# Mutations at a nanobody interface with a bacterial methyltransferase domain-containing protein

The target was a bacterial methyltransferase domain-containing protein: MATLEFGEEGARQVERTYATPDVVAQRAQVLALLAPQAGERVLDIGSGPGYLAESIADAVGPTGAVHGLDPSEAMNALAKARCTSRPWVHIQ

The starting nanobody, numbered sequentially along its chain, was: QVQLQESGGGLVQAGGSLRLSCAASGRSISNYVLGWFRQAPGKEREFVAAVGWSDGITYNADSVKGRFTISRDNAKNTVSLQMNSLKPEDTAVYYCAAWGPLVKLDSPDIYWGQGTQVTVSS

Modelled complex:
């Protein structure tokens, strides 16, 4: 089981990594290829801190769903926080 | 084409165990995420567990963490689900599946098995 605690500096490090231009561009390319549409249900294995799940959630909207899965409890906590306003995102 | 066939379902008392197996044929499954979904009467099909293709990283639904263990054997082209501490709410048809790491659930990009019934009596 991954540790349940993730310090404020660890969360900032994850944010710095996932906000870099190369990672943002990769995520945009993945979204273009997936082409999620309103109402669709998507499974994201290895969802990490939830950046991709958040983007997919905005595209599928509240009539769809995003299921994000990651073995790290720390990553799941970040993903849940990121997606808290989107109840159609289910992080496990 | 990948064809998936489940086995090992049945009736078990609460607290008991079952081991499901899924055999793949048609072509190698070494490049797919393998996993299990289940569907209880009157409910939507839901994710249970998955295992990645490269370093054996496993993913579990919160409802089964600590009770179910997924494993794969690429040489035998199989995936298994060990289900311990079974509860009546685990009653469902269990489906084996193979897919890429990001997939639309309703698309033909997921290969599905036929399903095997698991019934947990109280």
């Amino acid at each position: 089981m991954a540790t349940l605690e993730f310090g404020e500096e660890g969360a900032r490090q994850v944010e710095r990594t996932y906000a870099t231009p190369d990672v943002v561009a990769q995520r945009a390319q993945v979204l273009a290829l997936l082409a999620p549409q309103a109402g669709e249900r998507v499974l994201d294995i290895g969802s990490g801190p939830g950046y991709l799940a958040e983007s997919i959630a905005d595209a599928v909207g509240p009539t769809g769903a995003v299921h994000g899965l990651d073995p790290s409890e720390a990553m799941n906590a970040l993903a849940k926080a990121r997606c808290t306003s989107r109840p159609w995102v289910h992080i496990q | 084409q990948v064809q998936l066939q489940e086995s090992g379902g049945g009736l078990v008392q609460a607290g008991g165990s079952l081991r499901l197996s899924c055999a793949a044929s048609g072509r190698s499954i070494s490049n797919y995420v393998l996993g299990w979904f289940r569907q209880a009467p009157g409910k939507e099909r839901e994710f249970v567990a998955a295992v990645g293709w490269s370093d054996g990283i496993t993913y579990n639904a919160d409802s089964v963490k600590g009770r179910f263990t997924i494993s794969r054997d690429n040489a035998k082209n199989t995936v298994s689900l060990q289900m311990n501490s079974l509860k009546p709410e685990d009653t469902a048809v269990y489906y084996c599946a193979a897919w890429g790491p990001l997939v639309k659930l309703d698309s033909p990009d997921i290969y599905w098995g036929q399903g095997t019934q698991v019934t947990v009596s109280s």

All structures and effects on binding described here were computed, and none was measured.

## CDR3 and the target strand

The first mutant, P101->A, increased predicted affinity and became the running best. In the binder's CDR3 loop, proline and alanine both formed a backbone-to-backbone hydrogen bond with I45, on a strand of the target. The contacts therefore did not explain the gain, although removing the proline ring may have let the loop settle more comfortably.

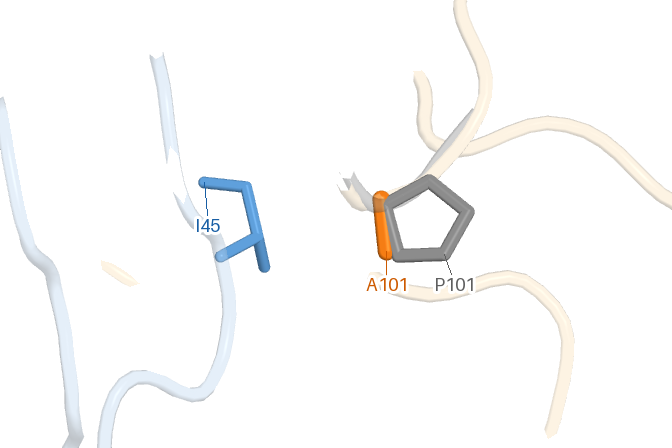
Binder mutation P101->A beside target I45, with the old side chain in gray, the new one in orange and the target residue in blue. Only one of the repeated predictions is pictured each time, with dashes for its possible hydrogen bonds; the discussion ignores those that don't recur across predictions.

With I57->E + T58->Y + L105->N, predicted affinity fell sharply. In CDR2, I57 had rested against target P71, which T58 only grazed. In CDR3, L105 had paired its backbone with target R41 and packed against R41 and L43. The mutant could not be placed reliably on the target. Trading hydrophobic side chains for polar ones was a plausible cause, but no single mutation could be blamed.

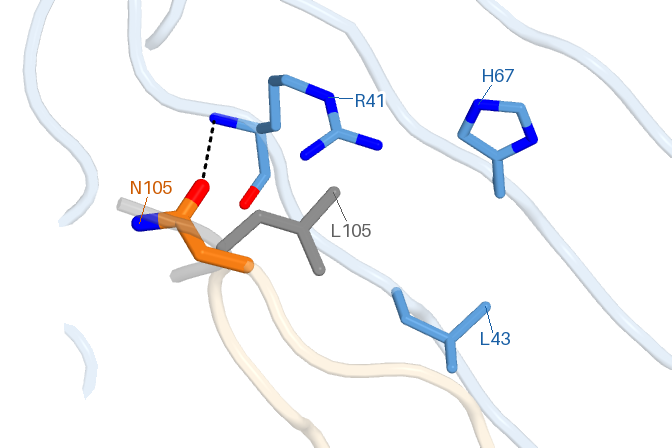
Binder mutation L105->N with target R41, L43 and H67.

V103->D was predicted to destabilize the complex greatly. The binder's valine had shared a backbone hydrogen bond with target L43, whereas the aspartate mutant had no dependable binding geometry. Valine favors the extended conformation needed for strand pairing. Aspartate suits it less well and would probably have brought a charge close to the target's leucine.

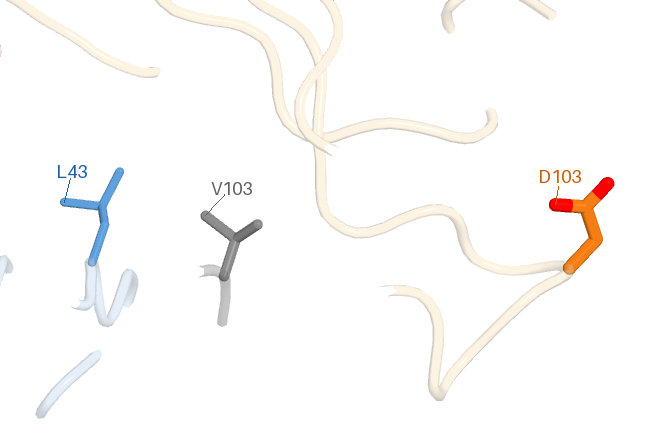
Binder mutation V103->D, laid onto the earlier design's pose beside target L43.

V103->I caused a large decrease in predicted affinity as well. The backbone bond to target L43 could no longer be assessed, because the binder's placement was uncertain. Isoleucine retains valine's branching and hydrophobicity while adding only a methylene group, which suggested that this position was sensitive to size or exact shape.

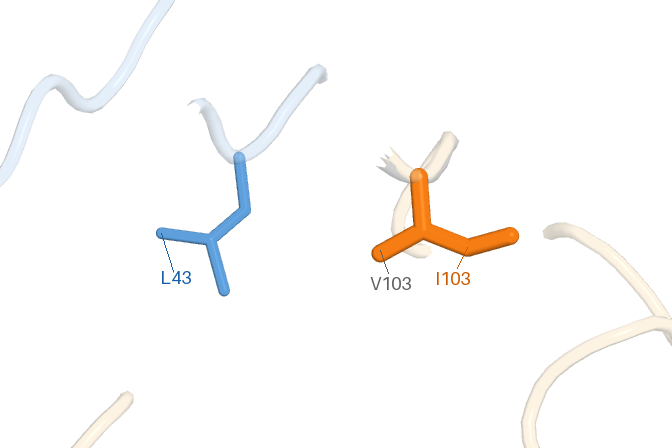
Binder mutation V103->I next to target L43.

## The surface around target L43 and the neighboring loops

The mutant I57->T + W99->Y was predicted to stabilize the complex, and both mutations joined A101 in the running best. Threonine preserved the contact with target P71, while tyrosine lay against target L43 and I45 as tryptophan had. Binder V103 also gained packing against target L43. A smaller aromatic ring may have allowed CDR3 to sit closer, although the effects of the two mutations were not separated.

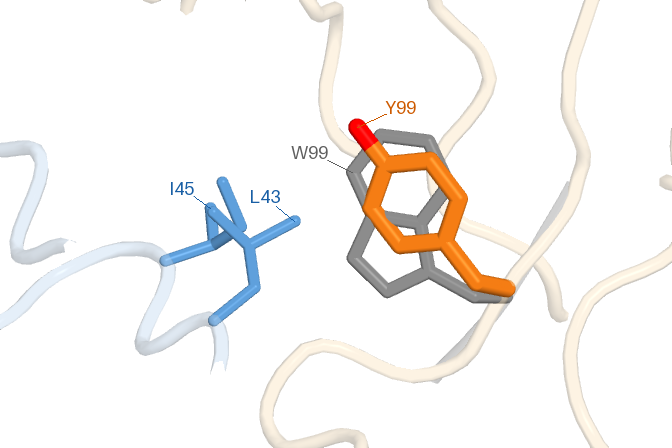
Binder mutation W99->Y with target L43 and I45.

Predicted affinity dropped steeply with L105->F. Phenylalanine kept the backbone bond and packing with target R41, but it touched target H67 in place of L43. Elsewhere, the binder's framework residue F47 lost contact with target I45. The rigid ring apparently could not fit where leucine had, and may have disturbed the surrounding hydrophobic packing.

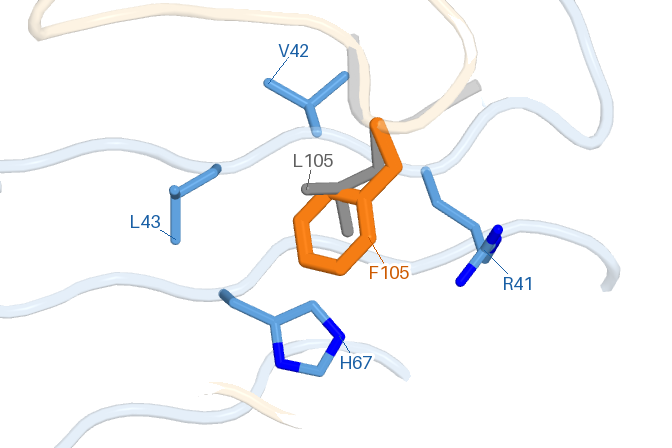
Binder mutation L105->F among target R41, V42, L43 and H67.

Combining T58->P + Y99->R + K104->P greatly lowered predicted affinity and left no trustworthy model of the complex. Binder K104 had donated hydrogen bonds to the backbone of target L34 and A35, packed against L34 and E40, and formed a salt bridge with E40. Proline has neither the reach nor the charge for that role. Arginine at 99 would also have put a charge near target L43 and I45, and proline at 58 might have distorted CDR2.

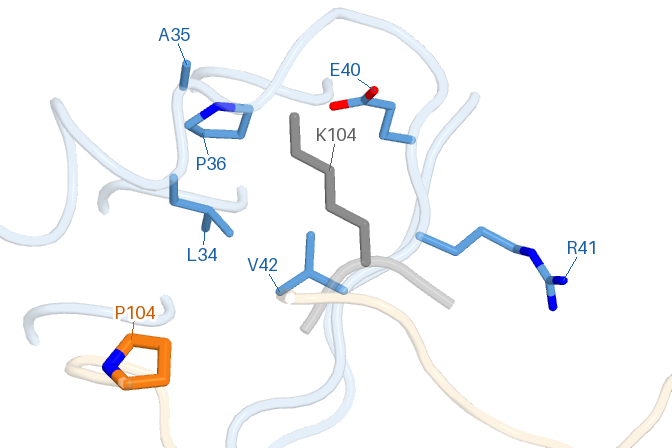
Binder mutation K104->P, superimposed on the earlier design's pose near target L34, A35, P36 and E40.

## The target helices and the flanks of the strand

For I29->L + G52->R + L102->V, predicted affinity increased, and all three mutations were carried forward. Binder position 29, in CDR1, made no persistent target contact with either side chain, and the new R52 in CDR2 only brushed target I45. At 102, leucine had packed against target L34, D44 and L52, whereas valine met V30, L34 and L52. Exchanging an acidic neighbor for a nonpolar helix residue plausibly suited a hydrophobic side chain, but the gain belonged to the combination.

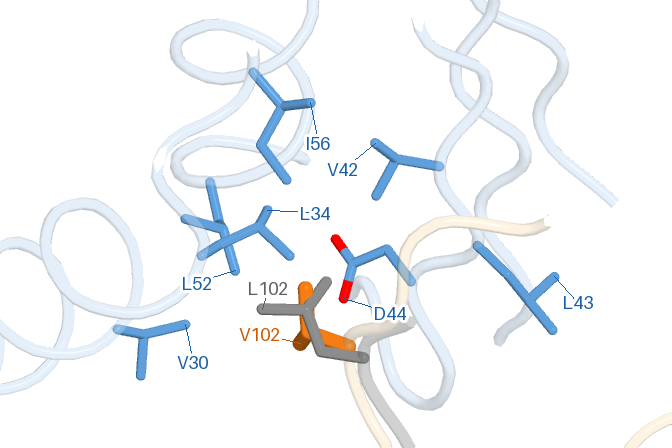
Binder mutation L102->V with target residues including V30, L34, D44 and L52.

K104->Y + L105->E was predicted to be strongly destabilizing, and the mutant's position on the target was unresolved. Tyrosine removed the positive charge that had paired with target E40. Glutamate might in principle have attracted target R41, but it replaced a leucine that had covered nonpolar surface on R41 and L43. Either change could have accounted for the loss.

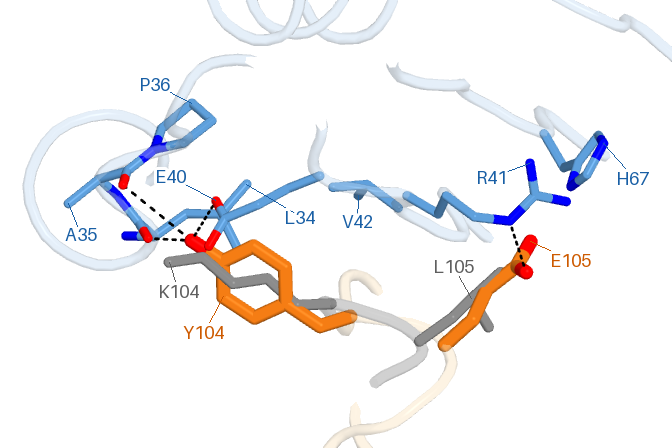
Binder mutations K104->Y + L105->E near target L34, A35, E40, R41 and H67.

A large fall in predicted affinity followed Y59->D + L105->E. Binder Y59 had spread across target I45, G46, L69, D70 and P71, forming the broadest contact in CDR2. No reliable arrangement emerged for the mutant. A short aspartate would cover little of that surface and might repel target D70, although its effect was confounded with that of the glutamate at 105.

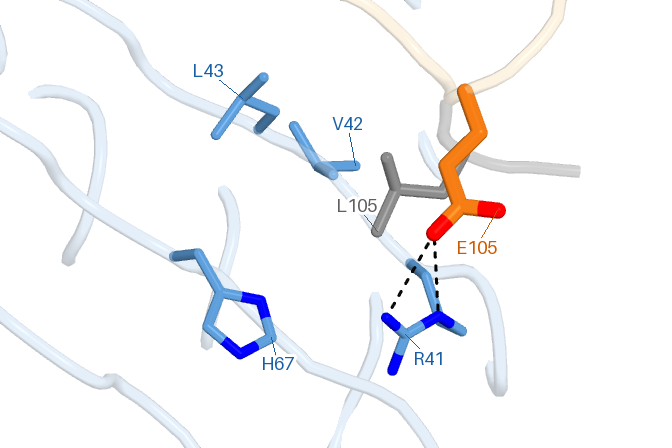
Binder mutation L105->E alongside target R41, V42, L43 and H67.

T57->A + L105->V left predicted affinity essentially unchanged, so the running best was retained. Alanine gave up the contact with target P71. Valine no longer reached target L43 but maintained both the backbone bond and the packing with R41. The lost contacts thus appeared dispensable, at least while a strand-compatible aliphatic residue occupied position 105.

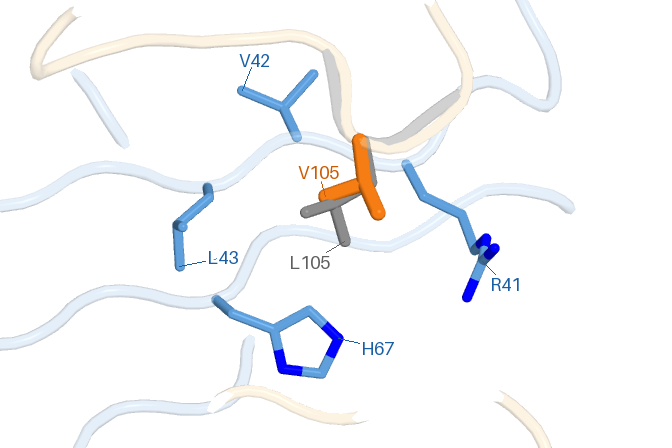
Binder mutation L105->V with target R41, V42, L43 and H67.

V102->F decreased predicted affinity. Phenylalanine still touched target V30 and L52, but it lost L34 and came against D44, as the original leucine had. The surface between the target's helices and strand seemed to suit a compact side chain, with larger ones extending toward the acidic residue.

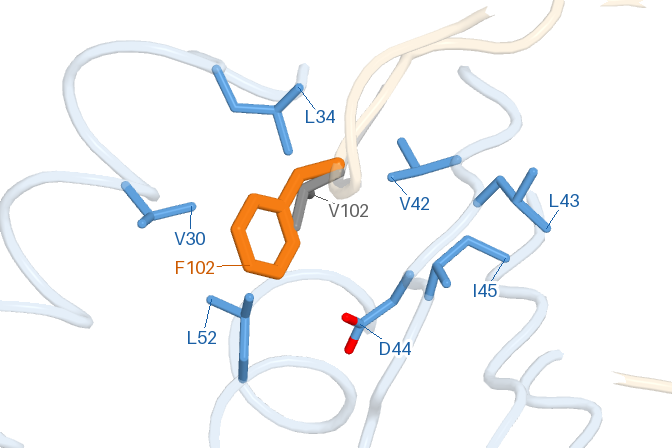
Binder mutation V102->F among target residues including V30, L34, D44 and L52.

## The hydrophobic center of the interface

The mutant Y99->A + V102->L + K104->R was predicted to destabilize the complex severely. Alanine at 99 lost the packing against target L43 and I45, and binder F47 parted from the same residues. Leucine at 102 resumed its earlier contacts with target L34, D44 and L52, while arginine reproduced the lysine's hydrogen bonds, packing and salt bridge. Removal of the aromatic ring was therefore the likeliest cause, though it was not tested alone.

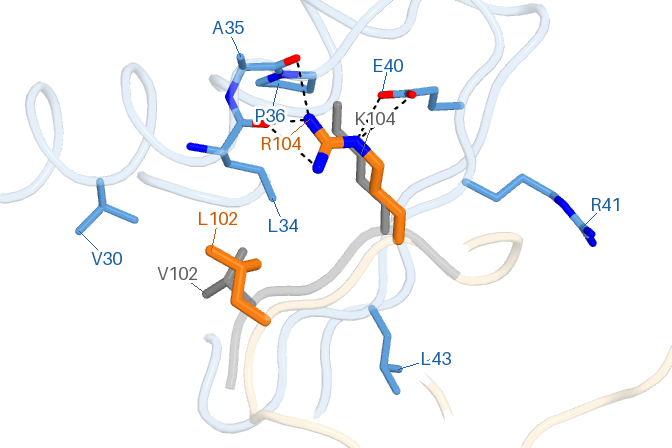
Binder mutations V102->L + K104->R near target V30, L34, A35 and E40.

With V102->A + V103->L, predicted affinity declined steeply, and no convincing bound arrangement was found. Alanine would offer less surface to target V30, L34 and L52 than valine had. Leucine enlarged the side chain beside target L43 and removed the branch next to the backbone. The result agreed with the earlier sensitivity of binder position 103, without excluding a cost at 102.

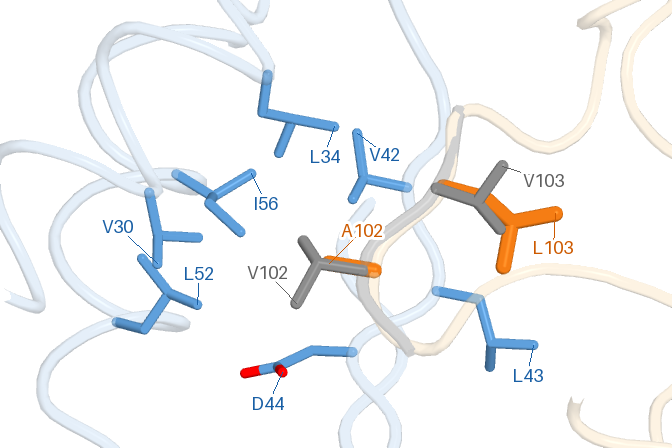
Binder mutations V102->A + V103->L with target residues including V30, L34, L43 and L52.

Y99->R + L105->S produced a large loss of predicted affinity. Both original side chains had lain against target L43, with the tyrosine also covering I45 and the leucine R41. The new contacts could not be determined, but a charged residue and a small polar one would probably have shielded this hydrophobic surface poorly.

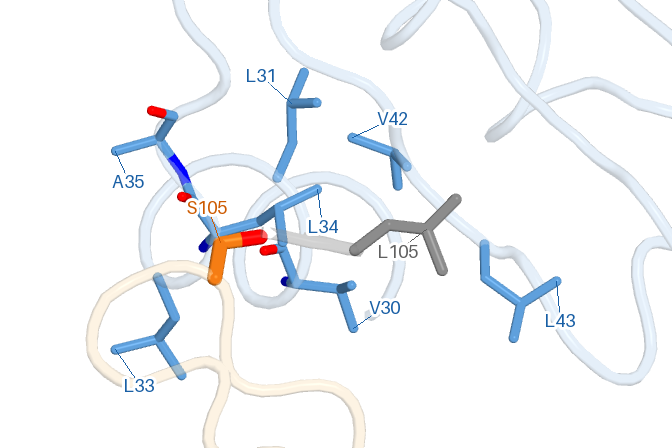
Binder mutation L105->S, laid onto the earlier design's pose, with target residues including V30, L34, V42 and L43.

The single mutation V103->F greatly reduced predicted affinity. Phenylalanine nevertheless retained the backbone bond and packing with target L43, and binder V102 acquired a contact with target D44. These small changes did not explain so large a loss. Strain from the added bulk was one possibility, consistent with the isoleucine and leucine mutants at this position.

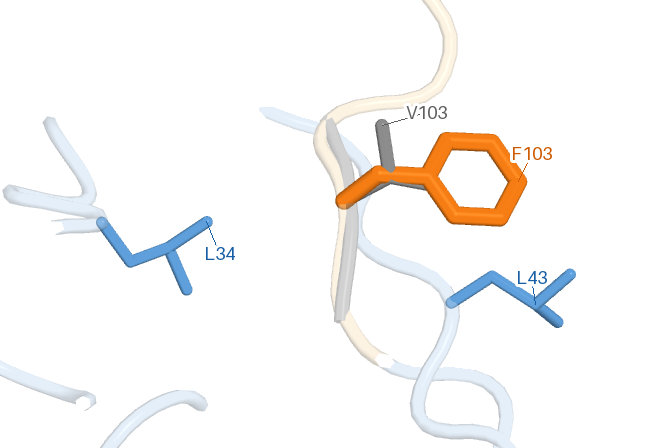
Binder mutation V103->F beside target L34 and L43.

Y59->M + Y99->N was predicted to weaken the complex greatly. Methionine preserved the contacts with target I45, L69, D70 and P71 but missed G46. Asparagine only skimmed target L43 and I45, and binder F47 again lost its packing against both. As with alanine at 99, the pattern suggested that an aromatic ring there supported a larger hydrophobic cluster, although the change at 59 may have contributed.

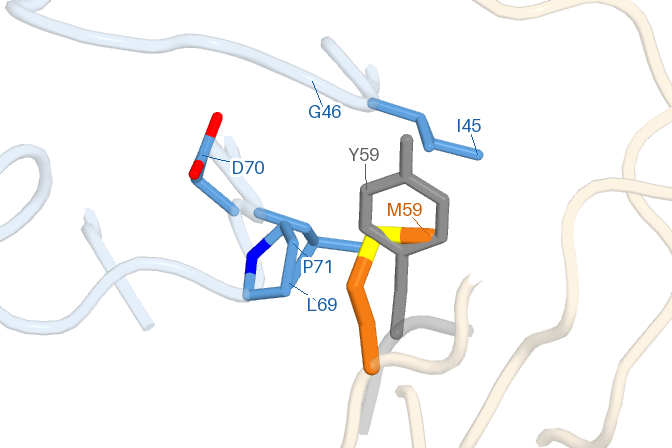
Binder mutation Y59->M with target I45, G46, L69, D70 and P71.

Restoring two starting residues through Y99->W + A101->P made no appreciable difference to predicted affinity, and the running best stood. Tryptophan packed against target L43 and I45, and proline kept the backbone bond to I45, although binder F47 and V103 lost their packing on L43. Both reversed mutations had featured in earlier gains, so their benefit may have depended on the surrounding sequence.

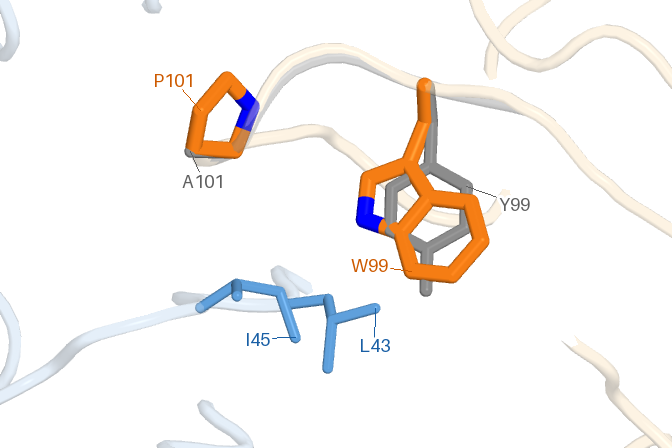
Binder mutations Y99->W + A101->P beside target L43 and I45.

## The CDR2 edge near target P71

On its own, T57->A had a neutral effect on predicted affinity and was not adopted. Threonine had touched target P71, whereas alanine made no lasting contact, indicating that this peripheral interaction contributed little. Comparison with T57->A + L105->V further suggested that valine at 105 had itself been roughly neutral.

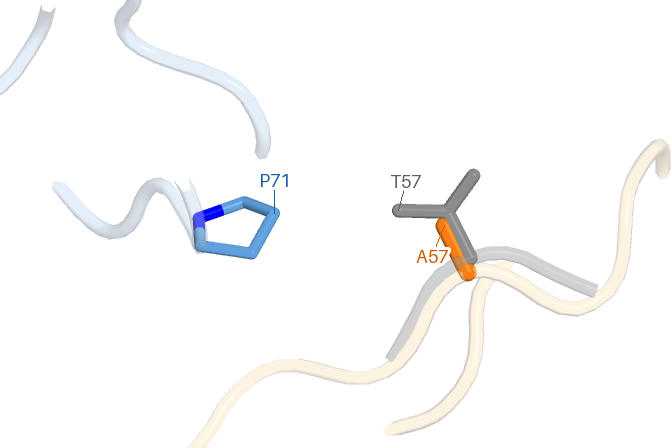
Binder mutation T57->A near target P71.

## The interface as a whole

The best design overall carried I29->L + G52->R + I57->T + W99->Y + P101->A + L102->V. Its predicted affinity was far higher than that of the starting nanobody, and its interface was modelled with confidence.

Its sequence was: QVQLQESGGGLVQAGGSLRLSCAASGRSLSNYVLGWFRQAPGKEREFVAAVRWSDGTTYNADSVKGRFTISRDNAKNTVSLQMNSLKPEDTAVYYCAAYGAVVKLDSPDIYWGQGTQVTVSS

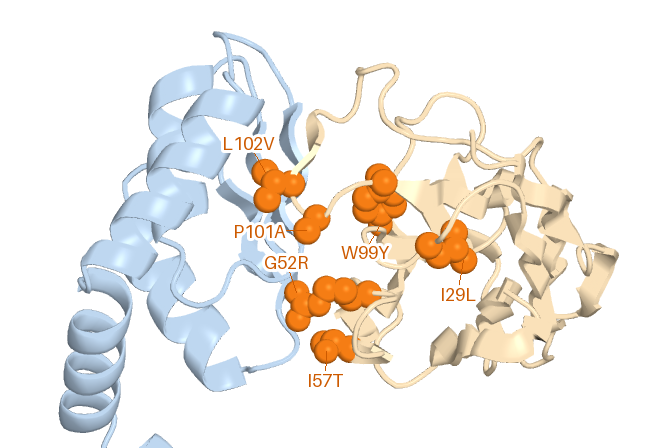
The whole final complex, with the target in pale blue, the binder in pale orange and the side chains that differ from the start as orange spheres.

The predictions favored a binder whose CDR3 ran along the target strand, with the backbones of binder residues 101, 103 and 105 hydrogen-bonded to target I45, L43 and R41, respectively. Alanine or proline served at 101. Valine was preferred at 103, where every replacement tried was accompanied by a large predicted loss. Position 105 accepted leucine or valine, and a compact valine at 102 suited the helix residues V30, L34 and L52 of the target.

Around this pairing, the predictions favored aromatic cover and complementary charge. Tyrosine or tryptophan at binder position 99 covered target L43 and I45 together with framework F47, while binder Y59 extended the contact toward target L69, D70 and P71. Binder K104 engaged target E40 and the backbone of L34 and A35; arginine made the same contacts, but appeared only in a mutant with much lower predicted affinity. Binder E44 and D106 formed salt bridges with target R41, binder V33 touched target I45, and binder D62 met target Q92, although none of these was varied.

The changes to avoid, by these predictions, were added bulk or charge at binder position 103 and phenylalanine at 102 or 105. Polar or charged residues at 105, nonaromatic residues at 59 or 99, and loss of the positive charge at 104 were also disfavored, though only combined mutations supplied that evidence. Position 57 could give up its contact at little predicted cost, whereas the center of the interface favored closely fitting aliphatic side chains beside an intact aromatic cluster.